Scientist: The antibody covers a surface of loops, helix faces and a few strand residues on an HMA domain-containing protein from Pseudomonadota.

The target sequence is: MKTRTFIAALSLGALSIGQTWAAQTIKMQVDGLVCAFCGSAIEKKLRSNAATDDVLVSLEHKIVALSLKDGQDLADDLLRKQITDAGYLVKSIERVPDTLDSLRAGLKAR

The starting Fv is: VH: EVQLVESGGGLVQPGGSLRLSCAASGFTIGESFISWVRQAPGKGLEWVANIAPVTGNTYYLDSLKGRFTISRDNAKNSLYLQMNSLRAEDTAVYYCARKPPVGGDDSAPWGQGTLVTVSS VL: DIQMTQSPSSLSASVGDRVTITCRASQGIDNDLAWYQQKPGKAPKLLLYAADKLLSGVPSRFSGSGSGTDFTLTISSLQPEDFATYYCQQEDPFSGTFGQGTKVEIK

The predicted pose of the binder on its target:
Amino acid sequence: MKTRTFIAALSLGALSIGQTWAAQTIKMQVDGLVCAFCGSAIEKKLRSNAATDDVLVSLEHKIVALSLKDGQDLADDLLRKQITDAGYLVKSIERVPDTLDSLRAGLKAR
Amino acid sequence: EVQLVESGGGLVQPGGSLRLSCAASGFTIGESFISWVRQAPGKGLEWVANIAPVTGNTYYLDSLKGRFTISRDNAKNSLYLQMNSLRAEDTAVYYCARKPPVGGDDSAPWGQGTLVTVSS
Amino acid sequence: DIQMTQSPSSLSASVGDRVTITCRASQGIDNDLAWYQQKPGKAPKLLLYAADKLLSGVPSRFSGSGSGTDFTLTISSLQPEDFATYYCQQEDPFSGTFGQGTKVEIK
Repeated sequence: MKTRTFIAALSLGALSIGQTWAAQTIKMQVDGLVCAFCGSAIEKKLRSNAATDDVLVSLEHKIVALSLKDGQDLADDLLRKQITDAGYLVKSIERVPDTLDSLRAGLKAR
Repeated sequence: EVQLVESGGGLVQPGGSLRLSCAASGFTIGESFISWVRQAPGKGLEWVANIAPVTGNTYYLDSLKGRFTISRDNAKNSLYLQMNSLRAEDTAVYYCARKPPVGGDDSAPWGQGTLVTVSS
Repeated sequence: DIQMTQSPSSLSASVGDRVTITCRASQGIDNDLAWYQQKPGKAPKLLLYAADKLLSGVPSRFSGSGSGTDFTLTISSLQPEDFATYYCQQEDPFSGTFGQGTKVEIK
């Protein structure tokens, strides 16, 4: 009993605490981003969601990403609808551990 | 060299119809964001319509919705404006114009314009 | 539709003057603003997009600033070829409303 309690507490605490990230990031590949000032309508739509913390649009790489506020999420169907309504096509949606700053830096590829 | 050439303008009676064409050369129209913009004689610029490159979603000045239709033919590398129920206030030079592309040639060409005159 | 209001409607200036033209949007448009130059009998030319991005080949005396609702085009030292009418435009896939224009004339 006592040995199991200590092991269980350490294992649970270590796993839970060690993976606390800032806002979760949703990364999308988006088709139709062909002009130098494209993407503004997508950004406005995504920022209108209460759960959105920040938005990244990479026209060069056709990527739209957003960070979520703590404990928040957005449904894939909502995101697809918002981007389609802005005149673009979602190719893929995935949740990634990267921050928007990390994604931004990686896309510049210096 | 990137170019846009409008055609199809002319004299038309009120209530008539007219189809304008915009032929693109030096770039692929289906990969571009292109608009119709008009200018009445002695007046300022007025946006008419946009078409999204991939989805084909269309957007119109509110007062023209239902009378004007923008479309694209990728095989002919051309953009069109169908104008129905024409009125005297539709008299203008009509331009097609491309927005600057991503990471590209940074040109934003306008055509020379085609004149539409709506008069009895 | 978003309304775009330019000020002034016209101005007179001398070669070498600093010229400022303003554009106000009826609602927030972030940085979705373009500036155009048009000379009589010619098609307009794009000068700036995204409020402050200068198109390649446009002289560096042209600059833009602003975000939200208030925007400014500045010509730091007016040249003879800059006498023209200037338009702002709100730009996104849903709308493309122009301001009424500002005519810049030689004094």

How do they meet?

Colleague: The structures and binding effects are all computed, not measured. Numbering is sequential along each chain, with H: for heavy, L: for light and no prefix for the target. CDR-H3 lies along Val34 through Phe37, CDR-H2 covers the Gly87 loop, and the light chain reaches the helix carrying Phe37 and Ala41. This design is the current lead until a mutant scores above it.

Scientist: What happens with H:Phe33 to Met, H:Val102 to Gly and L:Tyr49 to Trp together?

Colleague: That mutant scores far below the current lead. H:Phe33 rests on Cys35 and Cys38, L:Tyr49 on Ala36 and Phe37, and H:Val102 on Val34, Cys35 and Leu59, with a backbone hydrogen bond to Val34. The mutant cannot be placed reliably. Lost packing is a plausible cause, but no single mutation can be blamed.

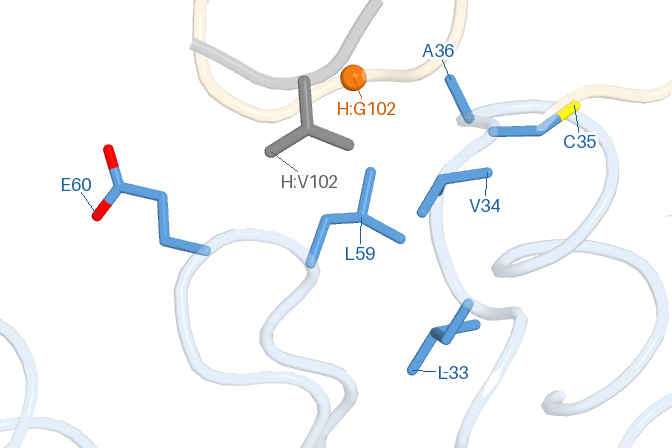
H:Val102 to Gly near Val34, Cys35 and Leu59, with the old side chain gray, the new residue orange and the target blue. Each close-up shows one of several predicted models, with close polar atoms joined by dashes; the text follows the consensus of the predictions, so the two can differ.

Scientist: And H:Glu31 to Arg, in CDR-H1?

Colleague: It is predicted to be neutral. Glutamate only grazes Val34, whereas arginine forms a salt bridge with the target's Asp31. H:Lys99 also loses contact with Cys35, which may offset the gain. Glutamate stays.

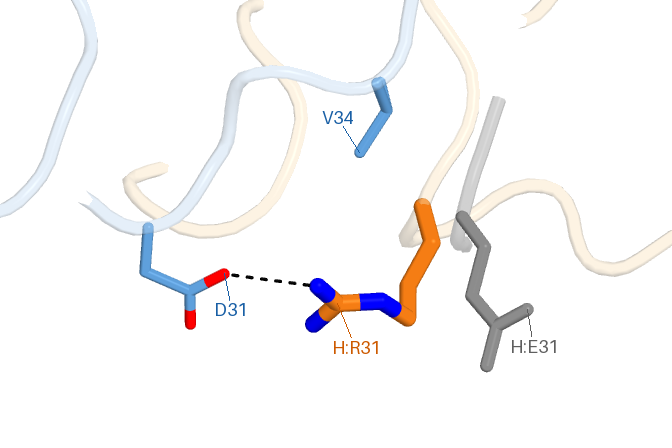
H:Glu31 to Arg beside the target's Asp31 and Val34.

Scientist: What about L:Asp92 to Leu?

Colleague: That is predicted to be harmful. This CDR-L3 aspartate has no lasting contact with the target, and the mutant's placement is uncertain, so the contacts don't explain it.

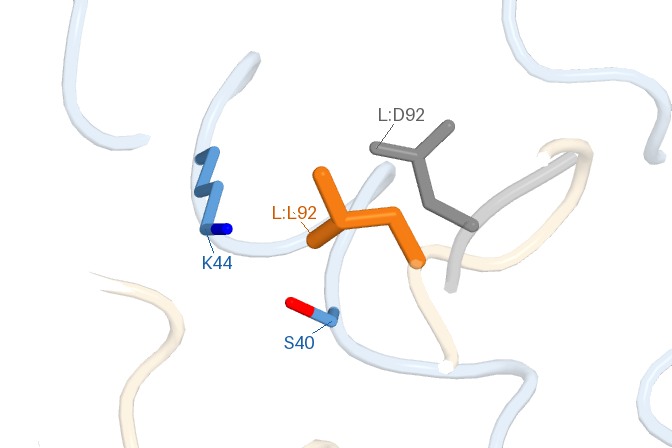
L:Asp92 to Leu, with the target's Ser40 and Lys44.

Scientist: How does H:Tyr59 to Arg fare?

Colleague: It scores below the current lead. The CDR-H2 tyrosine brushes Asp85, Ala86 and Gly87. Arginine might seem suited to the nearby aspartate, but no dependable binding arrangement emerges.

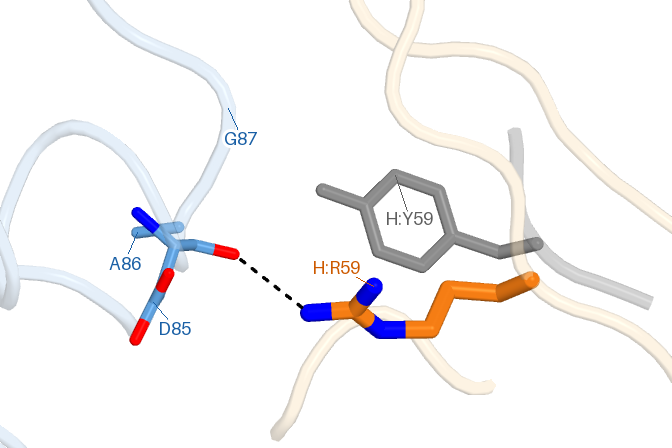
H:Tyr59 to Arg near the target's Asp85, Ala86 and Gly87.

Scientist: And H:Glu31 to Leu?

Colleague: It is predicted to be deleterious. Glutamate has only its faint contact with Val34 to lose, yet the leucine mutant finds no clear position. Since arginine is tolerated, this site may prefer a polar side chain.

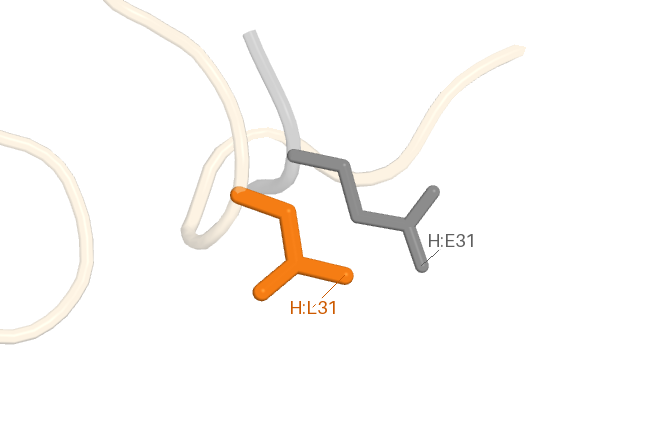
H:Glu31 to Leu, with no target residue close enough to draw.

Scientist: What does H:Ala52 to Phe do?

Colleague: It is predicted to be beneficial, and this mutant becomes the current lead. In CDR-H2, alanine reaches only Gly87, while phenylalanine spreads across Ala86, Gly87 and Tyr88. Glycine leaves the backbone exposed, probably offering the ring a flat place to rest. H:Phe33, L:Asp32 and L:Pro93 also gain contact with Phe37, although H:Phe33 and H:Lys99 leave Cys35, and H:Pro100 loses its backbone hydrogen bond to Ala36.

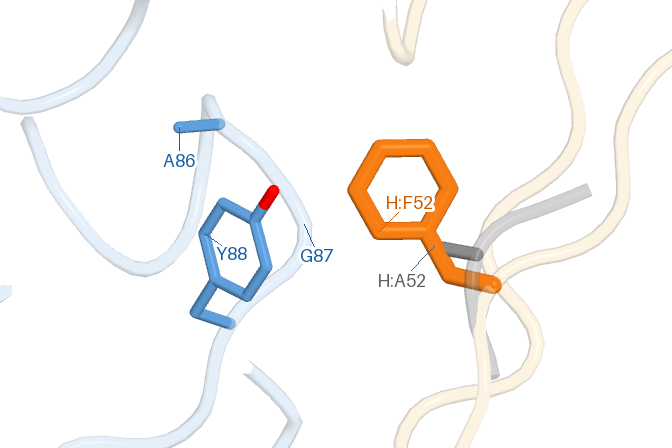
H:Ala52 to Phe beside the target's Ala86, Gly87 and Tyr88.

Scientist: What about combining H:Glu31 to Lys, H:Asn57 to Thr and H:Pro101 to Ser?

Colleague: The combination is predicted to be very harmful. Beforehand, H:Asn57 lies against Gly87, while the other two skim Val34. The mutant has no trustworthy modelled complex, so the cause remains open.

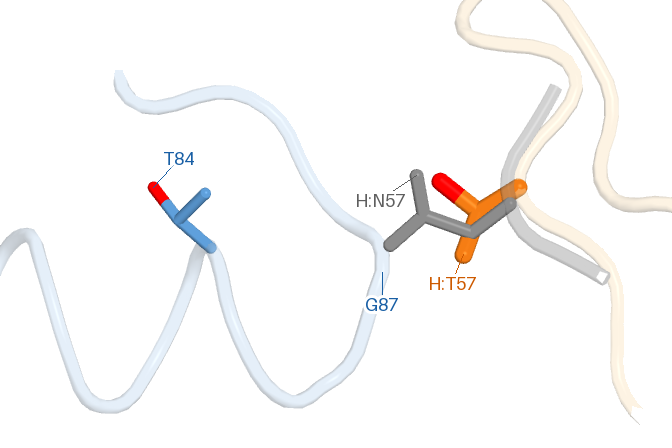
H:Asn57 to Thr, laid onto the earlier design's pose near Thr84 and Gly87.

Scientist: And H:Glu31 to Gly, H:Pro53 to Ala and L:Tyr49 to Lys?

Colleague: Together they score far below the current lead. H:Pro53 sits against Gly32 and Val34, and the framework residue L:Tyr49 against Ala36. The new contacts are uncertain. Loosening CDR-H2 or putting a charge beside alanine could each be costly.

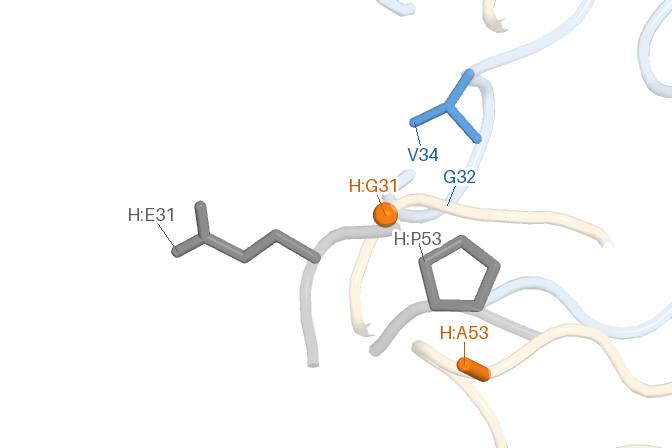
H:Pro53 to Ala and H:Glu31 to Gly, with the target's Gly32 and Val34.

Scientist: What about H:Pro101 to Ser alone?

Colleague: It is predicted to be harmful. Either residue at this CDR-H3 position only grazes Val34, and H:Val102 even gains contact with Ala36. The contacts don't account for the drop.

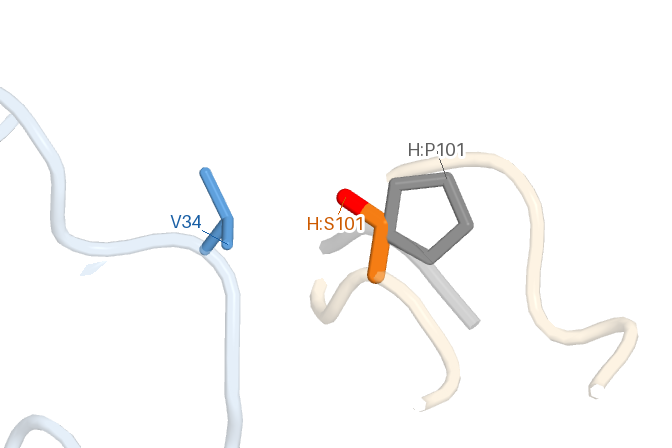
H:Pro101 to Ser near the target's Val34.

Scientist: And H:Gly30 to Ser?

Colleague: That mutation is predicted to be harmless, but brings no gain and isn't kept. Neither residue at this CDR-H1 position steadily engages the target.

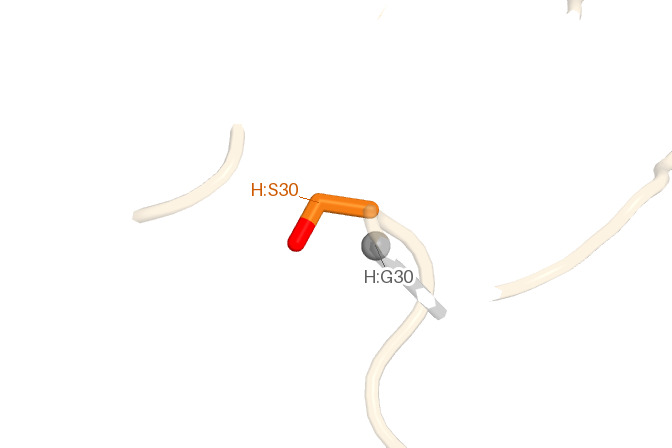
H:Gly30 to Ser, with no target residue within drawing range.

Scientist: How about H:Gly103 to Asp, in CDR-H3?

Colleague: It scores about level with the current lead, so glycine stays. Aspartate forms a salt bridge with Lys62 where glycine has no stable contact. The cost of pulling water off both charges may cancel the benefit.

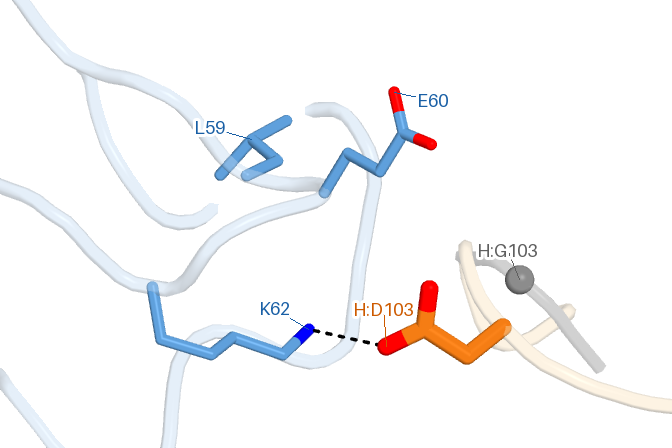
H:Gly103 to Asp near the target's Leu59, Glu60 and Lys62.

Scientist: What about H:Glu31 to Arg, H:Asn57 to Lys and H:Pro101 to Ser together?

Colleague: This set is predicted to be helpful, and all three enter the current lead. H:Arg31 trades a faint touch on Val34 for a salt bridge with the target's Asp31. H:Lys57 keeps asparagine's contact with Gly87, H:Ser101 still skims Val34, and H:Val102 gains Ala36. Singly, the arginine is predicted to be neutral in the starting design and the serine harmful, so the lysine or the combination may be responsible; nothing separates those possibilities.

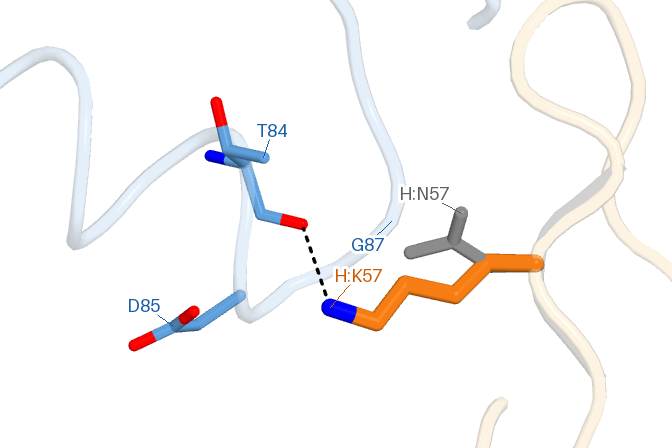
H:Asn57 to Lys, with the target's Thr84, Asp85 and Gly87.

Scientist: And L:Asp92 to Asn?

Colleague: It is predicted to be neutral and isn't adopted. Both residues lightly touch Phe37. Given the leucine result, being small and polar may matter more here than being charged.

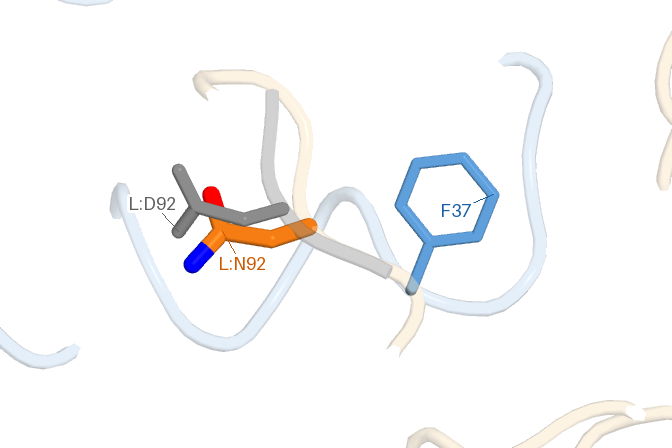
L:Asp92 to Asn beside the target's Phe37.

Scientist: What does H:Arg31 to Trp do?

Colleague: That mutant scores below the current lead. The salt bridge to the target's Asp31 gives way to a glancing contact with Val34, and H:Val54 loses Gly32. As with leucine, a hydrophobic side chain seems ill suited here.

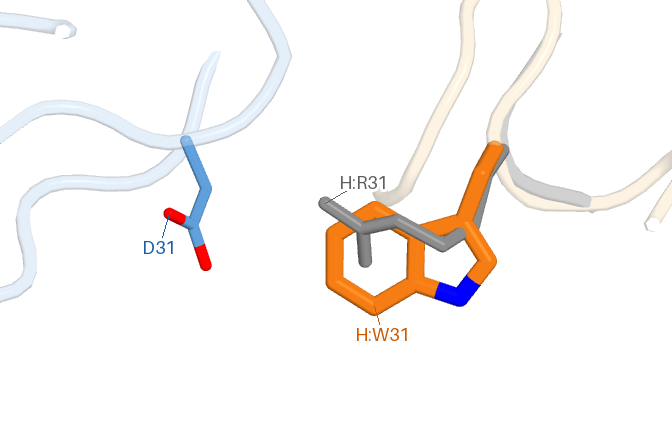
H:Arg31 to Trp beside the target's Asp31.

Scientist: And L:Phe94 to Tyr?

Colleague: It scores above the current lead and takes its place. The CDR-L3 ring still rests on Ala41 and Ala86, and the added hydroxyl hydrogen-bonds to the Ala86 backbone. The gain probably comes from adding that bond without sacrificing packing.

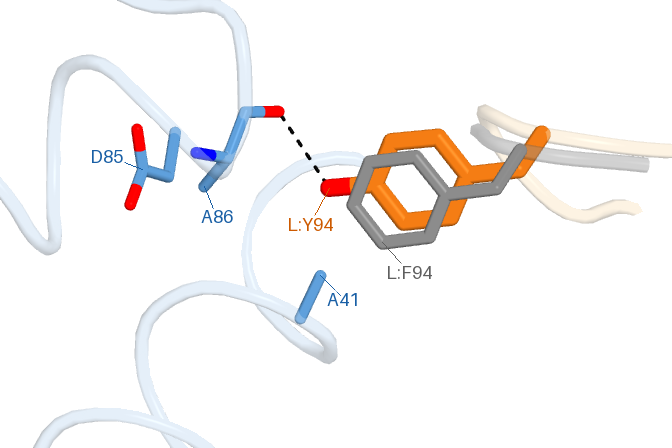
L:Phe94 to Tyr near the target's Ala41, Asp85 and Ala86.

Scientist: How do H:Lys57 to Arg, L:Tyr49 to Leu and L:Asp92 to Leu fare together?

Colleague: They are predicted to be strongly deleterious. Arginine keeps lysine's contact with Gly87 and hydrogen bond to the Thr84 backbone, and adds packing and a backbone bond at Asp85. However, L:Leu49 scarcely reaches Ala36, which tyrosine covers, L:Leu92 only brushes Phe37 as aspartate does, and L:Tyr94 loses both its bond and its packing with Ala86. The light-chain losses seem to outweigh the added contacts.

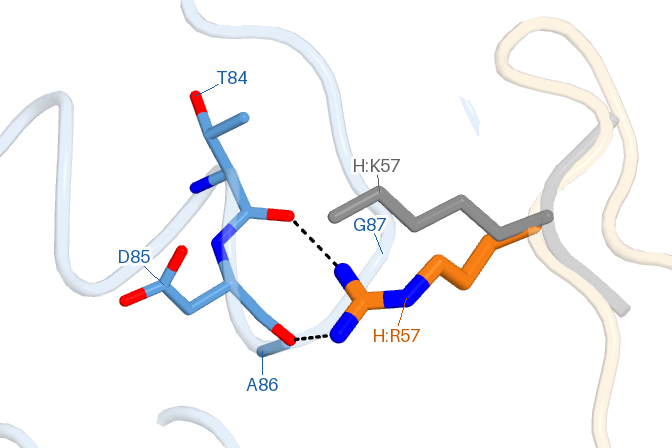
H:Lys57 to Arg, with the target's Thr84 through Gly87.

Scientist: What about H:Phe52 to His?

Colleague: It is predicted to be very harmful. Phenylalanine covers Gly87 and Tyr88, while the histidine mutant has no reliable placement. Together with alanine's weaker showing, this suggests the site favors a large nonpolar ring.

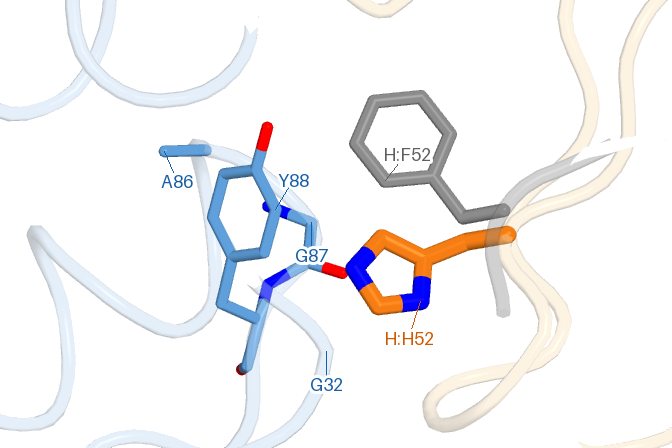
H:Phe52 to His, laid onto the earlier design's pose near Gly87 and Tyr88.

Scientist: And H:Pro100 to His, L:Glu91 to Tyr and L:Asp92 to Asn?

Colleague: That mutant scores far below the current lead. L:Glu91 lies against Phe37, L:Asp92 grazes it, and H:Pro100 skims Val34 and Cys35; their replacements cannot be positioned with confidence. Since the asparagine alone is predicted to be neutral, crowding by either new ring is a reasonable suspicion.

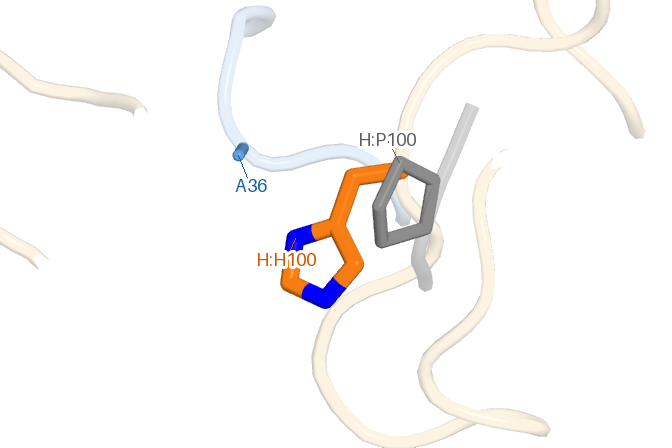
H:Pro100 to His near the target's Ala36.

Scientist: Which design comes out best overall?

Colleague: The one carrying H:Glu31 to Arg, H:Ala52 to Phe, H:Asn57 to Lys, H:Pro101 to Ser and L:Phe94 to Tyr. It scores far above the start, with a confidently predicted interface.

Its sequence is: VH: EVQLVESGGGLVQPGGSLRLSCAASGFTIGRSFISWVRQAPGKGLEWVANIFPVTGKTYYLDSLKGRFTISRDNAKNSLYLQMNSLRAEDTAVYYCARKPSVGGDDSAPWGQGTLVTVSS VL: DIQMTQSPSSLSASVGDRVTITCRASQGIDNDLAWYQQKPGKAPKLLLYAADKLLSGVPSRFSGSGSGTDFTLTISSLQPEDFATYYCQQEDPYSGTFGQGTKVEIK

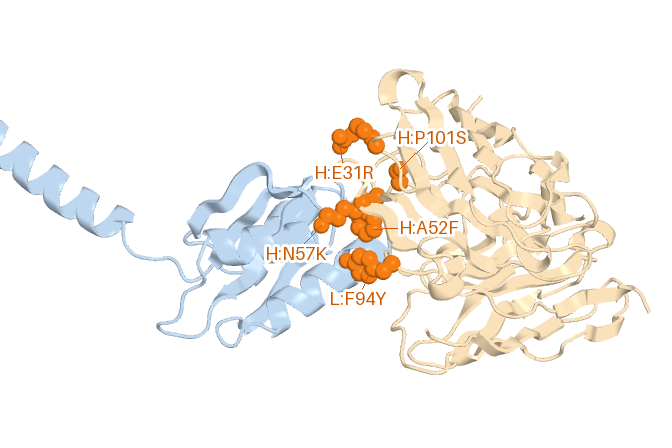
The final complex, with the target pale blue, the binder pale orange and side chains changed from the start as orange spheres.

Scientist: So what does this target want from a binder?

Colleague: The predictions favor covering Ala86 through Tyr88 with rings and hydrogen-bonding to the nearby backbone. That means nonpolar H:Phe52 over Gly87 and Tyr88, with donors at L:Tyr94, H:Thr55 and H:Lys57. They also favor keeping H:Pro53 and H:Val102 against the Val34 loop, L:Tyr49 on Ala36, and Phe37 surrounded by H:Phe33, H:Lys99, L:Asp32, L:Glu91 and L:Pro93, although that rests on contacts and combined mutations.

A charged side chain such as H:Arg31 suits the region by the target's Asp31, and a small polar one suits the place of L:Asp92. The predictions argue against hydrophobic replacements at those two sites, a small or polar substitute for H:Phe52, and arginine in place of H:Tyr59. A new salt bridge alone brings no predicted gain at either Asp31 or Lys62.